The target is 50S ribosomal protein L16 from Candidatus Kuenenbacteria.

Target sequence: MLSPKKMKHRKWHKVAGTSGRVASRNQKISFGSAGMKAMTSGWVNAREIEAVRRVLVRFTRKGGRIWARIFPYKPITAKGGEVGMGKGKGVVDHYVASVLPGMVLFEMDGITMDKMKEAMKLGGHKLSVRTKFVTK

Starting nanobody, numbered sequentially like the target: QVKLEESGGGLVQAGRSLRLSCAASEHLSSLNAVGWFRQAPGKERESVAVIYSDGGSTSYADSVKGRFTISRDNAKKTLYLQMNSLKPEDTAVYYCAAFKWSRRLSLSWGQGTQVTVSS

The two are predicted to dock like this:
Amino acid sequence: MLSPKKMKHRKWHKVAGTSGRVASRNQKISFGSAGMKAMTSGWVNAREIEAVRRVLVRFTRKGGRIWARIFPYKPITAKGGEVGMGKGKGVVDHYVASVLPGMVLFEMDGITMDKMKEAMKLGGHKLSVRTKFVTK
Amino acid sequence: QVKLEESGGGLVQAGRSLRLSCAASEHLSSLNAVGWFRQAPGKERESVAVIYSDGGSTSYADSVKGRFTISRDNAKKTLYLQMNSLKPEDTAVYYCAAFKWSRRLSLSWGQGTQVTVSS
Repeated sequence: MLSPKKMKHRKWHKVAGTSGRVASRNQKISFGSAGMKAMTSGWVNAREIEAVRRVLVRFTRKGGRIWARIFPYKPITAKGGEVGMGKGKGVVDHYVASVLPGMVLFEMDGITMDKMKEAMKLGGHKLSVRTKFVTK
Repeated sequence: QVKLEESGGGLVQAGRSLRLSCAASEHLSSLNAVGWFRQAPGKERESVAVIYSDGGSTSYADSVKGRFTISRDNAKKTLYLQMNSLKPEDTAVYYCAAFKWSRRLSLSWGQGTQVTVSS
């Protein structure tokens, strides 16, 4: 086990020890020619993901494609706690995506690069994490 | 909401193969994305493989790329995960999920199927 359990709850720095684990996943553009990449950590909920998608769809009405690379897979109870630790007592209230810096969140193709940059900038404003525009 | 039911899990020796199935209550092509997720004890649920609505776009976790293959059969309303060259670290509960984007994201999960890989 990672650490002695004398105080039992050393929560303040354990998460930091795992900050790079997901970074090797979804770090590259895979489907489109451009995308947005997370620059900070956070939970992104389904409403935020949907809001981004609606912005991007406006730019692709006449052609183009969009890929959401994150999905809200983490169940959260009404008290805001994560369910998956064997605590099945709490009713799932909603789902979030756990986002780490370096993760590609959305991809796009099929329109001009200037339009994709604009779309990703406006879309990124819907998220509670900072993002930057990236290309393939 | 779409109903999802996983099957095909079990105990298997490392190096062997398993095929998971997920029966859906509607055609998979009517959903924006469908995929497999897994959760090992004490770990966060993670994406394993996803097929998007365009039918050609798939994504895989780096840890399973080249070993696992996601596929679907729209006529049978079934999503598959072929898992080859299984490793003990693949041990987890595997969940099928369906995502549909509309006024809000609609998310449906199966109950999960246990996959245990022994060394």

All structures here are computed, so every effect on binding is a prediction, not a measurement.

What does Y52F+S53G do to the starting design, our first reference, when combined with S102Q? Binder Y52, in CDR2, packs against target F31, W67 and F71 and hydrogen-bonds to the A68 backbone. Binder S53 makes no steady contact, and S102, in CDR3, grazes target E50.

Result: Predicted affinity decreases. The pose shifts, and F52 loses the hydrogen bond and the packing on target W67. The missing hydroxyl may contribute.

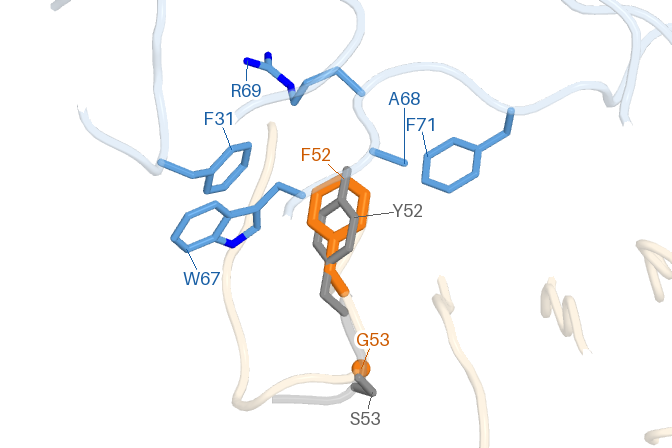
Y52F+S53G near target F31, W67, A68 and F71, with old side chains gray, new ones orange and target residues blue. Here and below, any dashes link polar atoms that lie close in one sampled model; the discussion ignores those that don't recur across predictions.

How does Y52A, which removes that whole ring, fare?

Result: Predicted binding is sharply reduced, and no reliable pose emerges. Alanine is probably too small to reach the target's aromatic patch.

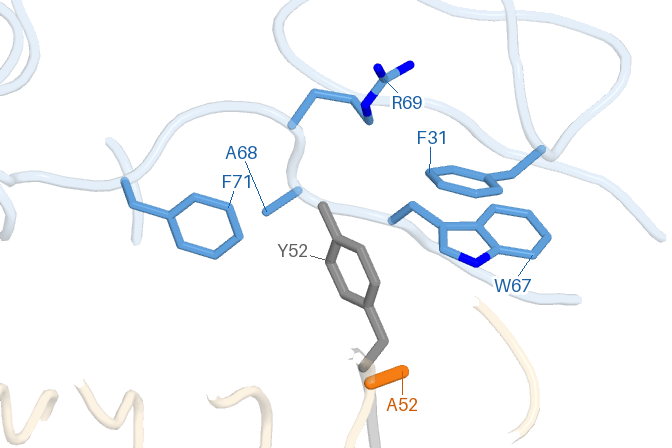
Y52A overlaid on the reference pose, near target F31, W67 and F71.

What about S57T? In CDR2, binder S57 rests on target F31 and hydrogen-bonds to R65 and W67.

Result: The modelled interface deteriorates. Threonine keeps the packing but loses the hydrogen bonds, perhaps because its extra methyl turns the hydroxyl away.

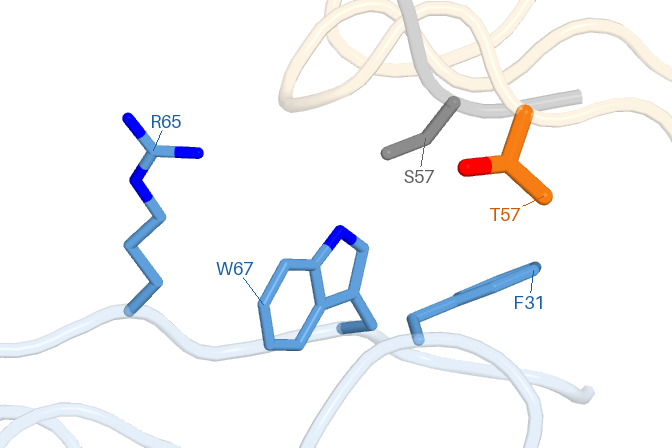
S57T beside target F31, R65 and W67.

What happens when S102G removes the side chain that brushes target E50?

Result: Predicted binding is essentially unchanged. The glycine backbone hydrogen-bonds to target R53 while binder S57 loses its bond to W67, possibly an even trade.

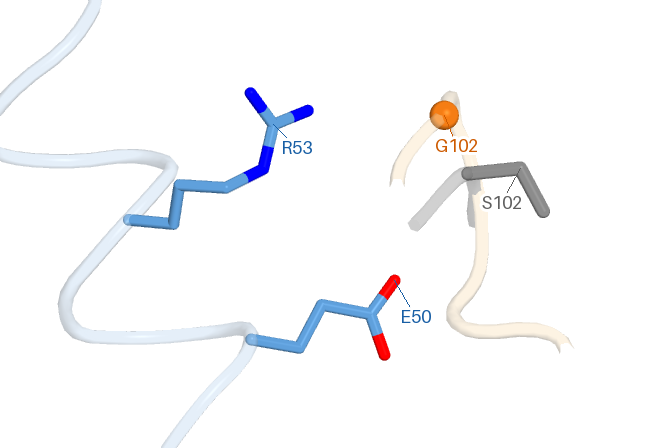
S102G with target E50 and R53.

How does V34M+Y52F+S102Q compare? It revisits binder positions 52 and 102 and adds V34, a CDR1 residue with no steady target contact.

Result: Predicted affinity is lower. The nanobody docks differently, with F52 against target R53 and A68, away from its former aromatic partners. Neither M34 nor Q102 makes a steady contact.

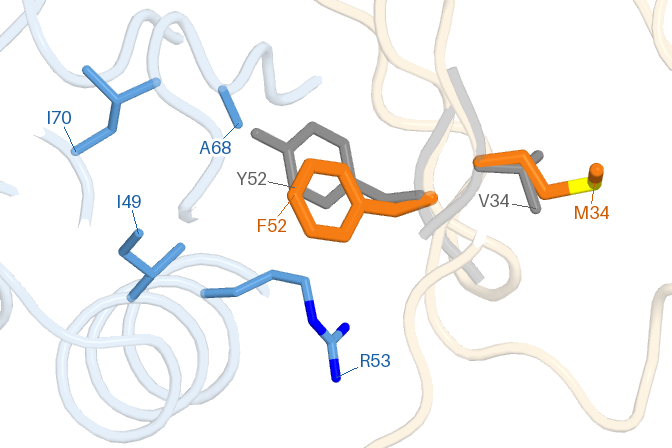
Y52F+V34M near target R53 and A68, with the old binder overlaid on the new pose.

And Y52F+S53G+F99M? The CDR2 pair now comes with a mutation at binder F99, which packs on target F71 and P72 from CDR3.

Result: The modelled interface improves greatly, making this mutant the reference. In a shifted pose, F52 meets target F31, R69 and I70, and M99 stays on F71. Binder S57 bonds to target R69, and framework R45 and S47 gain packing, though a salt bridge to target R25 is lost. Flexible methionine may permit this reseating, but no mutant isolates it.

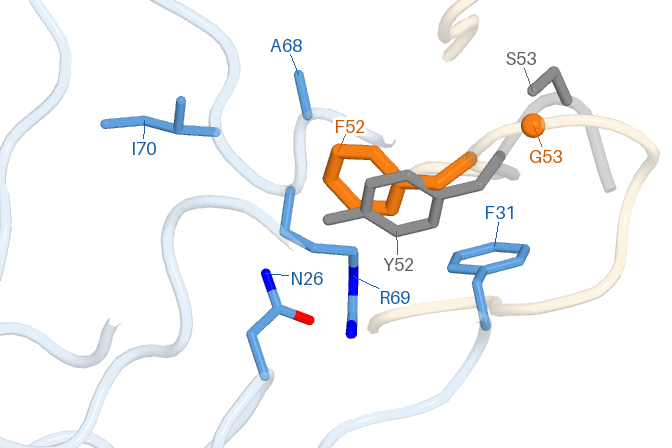
Y52F+S53G near target F31, R69 and I70, with the old binder overlaid on the new pose.

What does A33R+G53Y+S102N bring? Binder A33 sits against target F71, while G53 and S102 only skim target F31 and R53, respectively.

Result: Predicted affinity falls steeply, leaving no dependable pose. Arginine and tyrosine may crowd spots that previously held tiny residues.

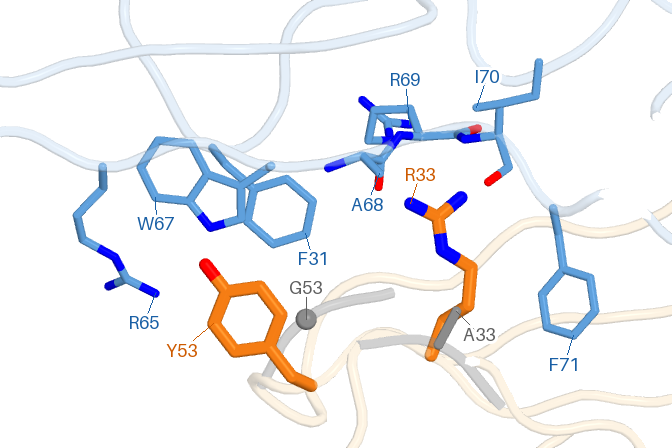
A33R+G53Y overlaid on the reference pose, near target F31, R69 and F71.

How does W101F affect CDR3? Binder W101 lies against target R53, I66, A68 and F106.

Result: Predicted affinity holds about level, and the reference stays. F101 packs on target I49, R53 and A68, so a smaller ring seems adequate here.

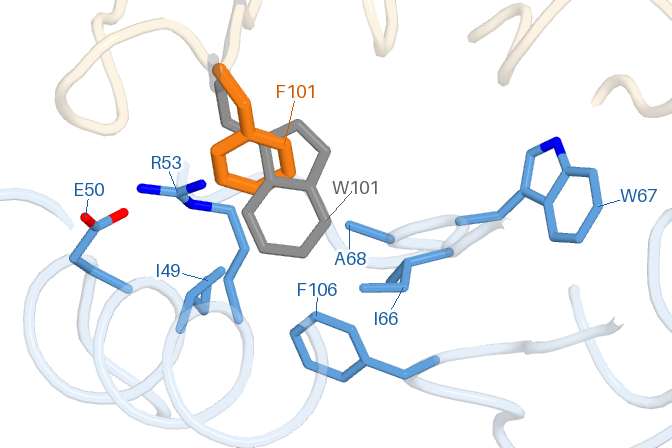
W101F among target I49, R53, I66, A68 and F106.

What follows from A33M+S57G+A97V? Both binder alanines touch target F71, while S57 packs on target F31 and bonds to R69.

Result: The combination is expected to hurt badly. M33 and V97 still reach target F71, but the pose shifts and framework contacts with Y73 and P75 are lost. Added bulk could be responsible, as could the missing serine hydroxyl.

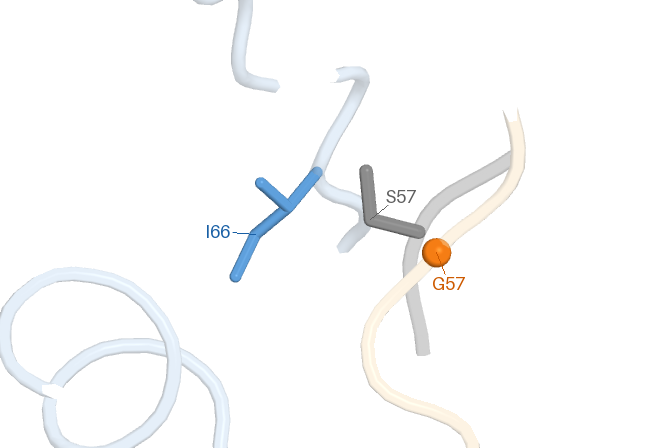
S57G near target I66, with the old binder overlaid on the new pose.

Where does G53T+S59Q+L107M lead? Binder G53 skims target F31, S59 hydrogen-bonds to target N26, and L107 covers target F71, P72 and Y95.

Result: Predicted binding is greatly reduced. T53 makes no steady contact, Q59 merely packs on target N26, and M107 loses target Y95. These losses may add up.

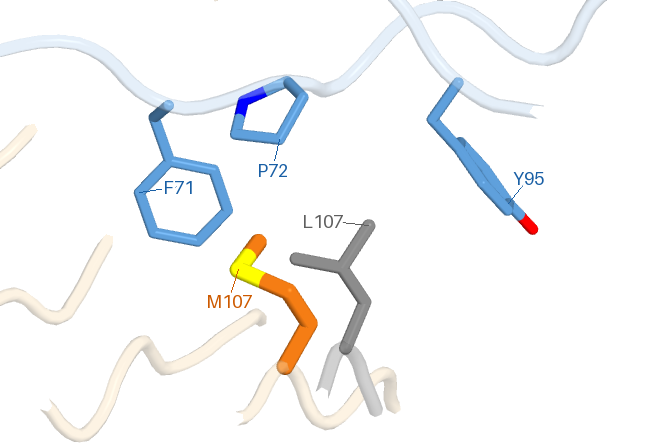
L107M beside target F71, P72 and Y95.

What about G56S+M99L+W101F? Binder G56 brushes target F31, M99 packs on target F71, and W101 occupies the site around target I66 and F106.

Result: Predicted affinity is much lower. In a different pose, L99 touches target F71 and P72, but F101 leaves its site for target R47. Since W101F alone was tolerated, the other mutations are probably involved.

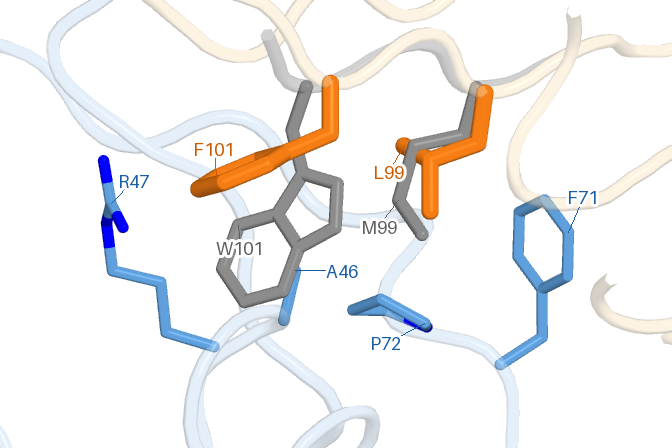
W101F+M99L near target R47, F71 and P72, with the old binder overlaid on the new pose.

What does S102Q do alone? Binder S102 is only just in touch with target R53.

Result: Predicted affinity increases, and the reference now carries Q102. Its longer side chain hydrogen-bonds to the backbone of target I66, while binder W101 gains packing on W67. The earlier mutants containing S102Q lacked this bond, so its benefit probably depends on the pose.

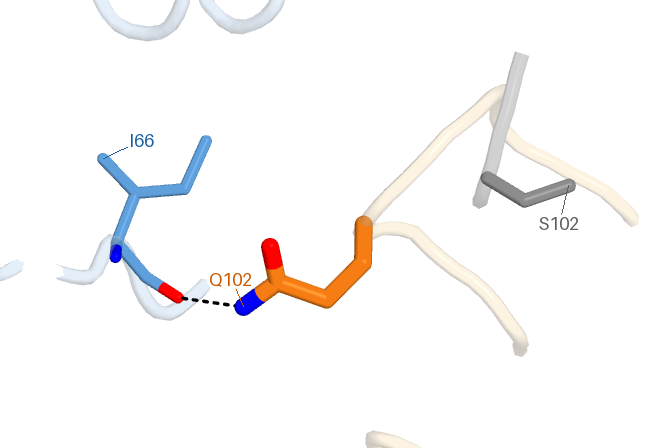
S102Q beside target I66.

How does W101F behave in this background? The tryptophan now contacts target I49, R53, I66, W67, A68 and F106.

Result: This time it is expected to hurt. F101 retains only target I49, R53 and A68, and binder N32 and Q102 lose their bonds to the target backbone. The larger ring may have been supporting its neighbours.

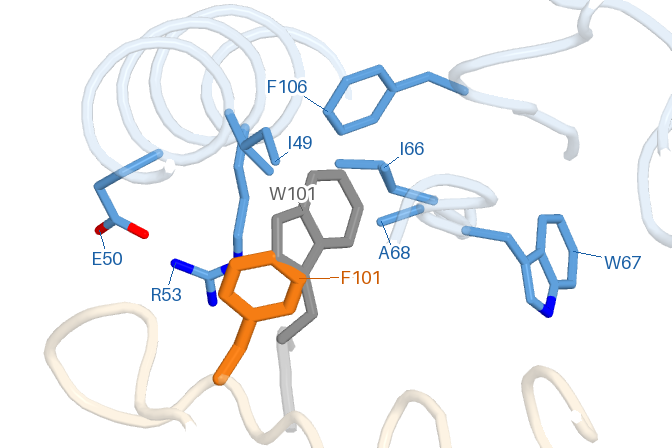
W101F with target I49, R53, I66, W67, A68 and F106.

What if that mutation comes as L31F+V34M+W101F? Binder L31 and V34, both in CDR1, have no steady target contact.

Result: Predicted binding is improved, and all three mutations enter the reference. F101 now reaches all the tryptophan's partners, and binder N32 gains packing on target A68. Neither CDR1 replacement steadily touches the target, yet W101F alone fared worse, so one or both probably help position the loops.

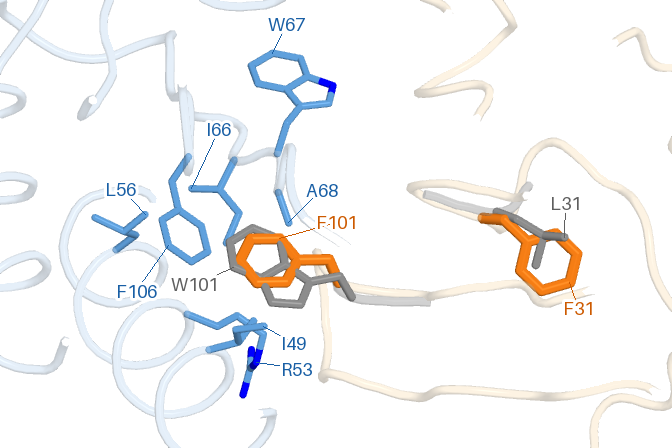
W101F+L31F near target I49, R53, I66, W67 and F106.

What comes of N32T+F52D+S57T? Binder N32 bonds to the backbone of target A68, F52 packs on target F31 and R69, and S57 contacts that same pair.

Result: The modelled interface deteriorates severely, with no credible pose. Aspartate might seem suited to target R69, but it replaces a packing ring with a charge that is costly to bury. The threonines may also disrupt hydrogen bonds.

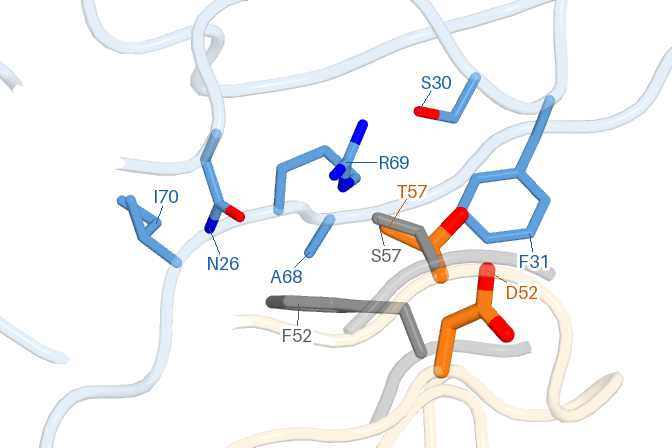
S57T+F52D overlaid on the reference pose, near target F31 and R69.

How does S59N fare? Binder S59 now only grazes target N26.

Result: Predicted binding is about the same, so the reference keeps serine. N59 bonds to target N26 and packs on R25, which binder Y60 and D62 also engage. The contacts do not explain why no gain follows.

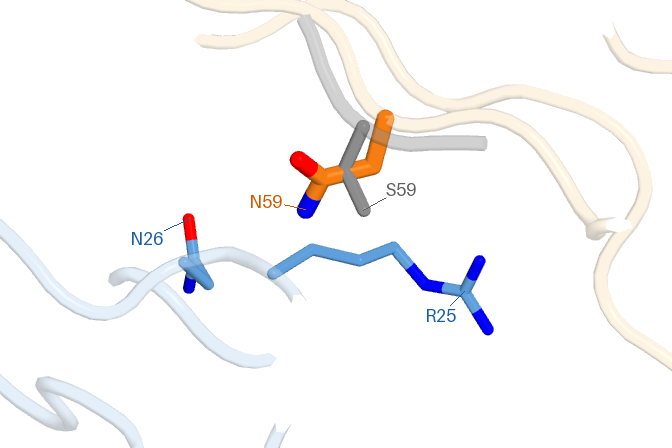
S59N with target R25 and N26.

What is the effect of F52M+Q102E+R103E? Binder F52 lies on target F31 and R69. Q102 packs on target R65 and bonds to the I66 backbone, and the backbones of both Q102 and R103 bond to target R53.

Result: Predicted affinity decreases sharply, and no convincing pose remains. Despite the nearby target arginines, glutamate cannot donate glutamine's side-chain hydrogen bond, and methionine lacks a flat ring. Either might matter.

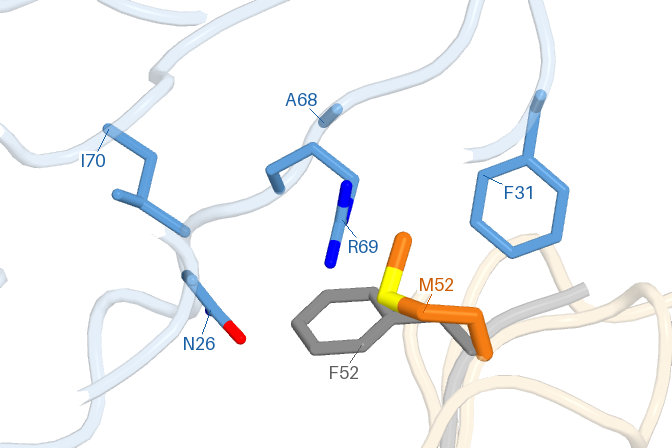
F52M overlaid on the reference pose, near target F31 and R69.

What happens with F101S? Binder F101 fills the site lined by target I49, R53, I66, W67, A68 and F106.

Result: Predicted affinity is far lower. Serine only brushes target R53, and binder N32 loses its packing on A68. This largely hydrophobic site appears to need a large nonpolar side chain.

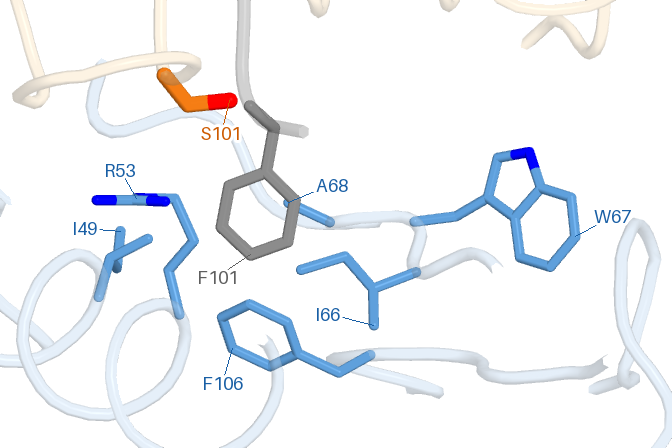
F101S among target I49, R53, I66, W67, A68 and F106.

The best design overall carries L31F+V34M+Y52F+S53G+F99M+W101F+S102Q, and its predicted binding is far better than the starting nanobody's.

Final sequence: QVKLEESGGGLVQAGRSLRLSCAASEHLSSFNAMGWFRQAPGKERESVAVIFGDGGSTSYADSVKGRFTISRDNAKKTLYLQMNSLKPEDTAVYYCAAMKFQRRLSLSWGQGTQVTVSS

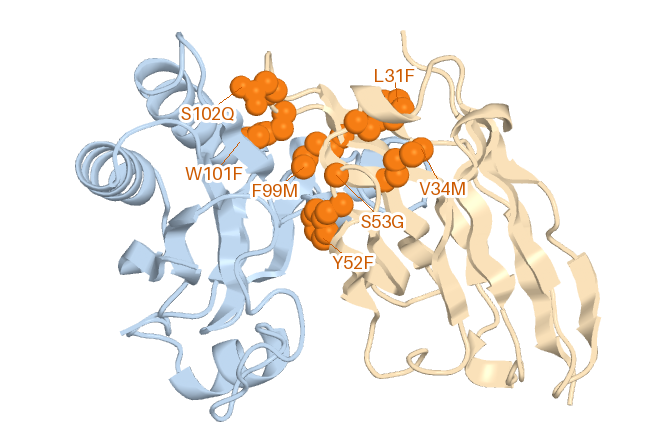
The final complex, with the target pale blue, the binder pale orange and side chains that differ from the start as orange spheres.

For this target, the predictions favor an aromatic residue at binder 101, between the helix carrying target I49 and R53 and the strand from I66 to A68. Phenylalanine is preferred to tryptophan only alongside the CDR1 mutations. They also favor a ring at binder 52, against target F31 and R69.

Target F71 is covered by binder A33, A97, M99 and L107, while framework F37 and W109 pack on neighbouring Y73. Around this nonpolar core, the models favor polar groups with the right reach: binder Q102 for the target I66 backbone, N32 for the A68 backbone and S57 for R69.

The predictions argue against shrinking binder 52 or 101 to a small residue, or replacing S57 with threonine. Larger residues at binder 33, 53 and 97, and acids at 52, 102 and 103, also look unfavorable, though these appear only in combined mutants.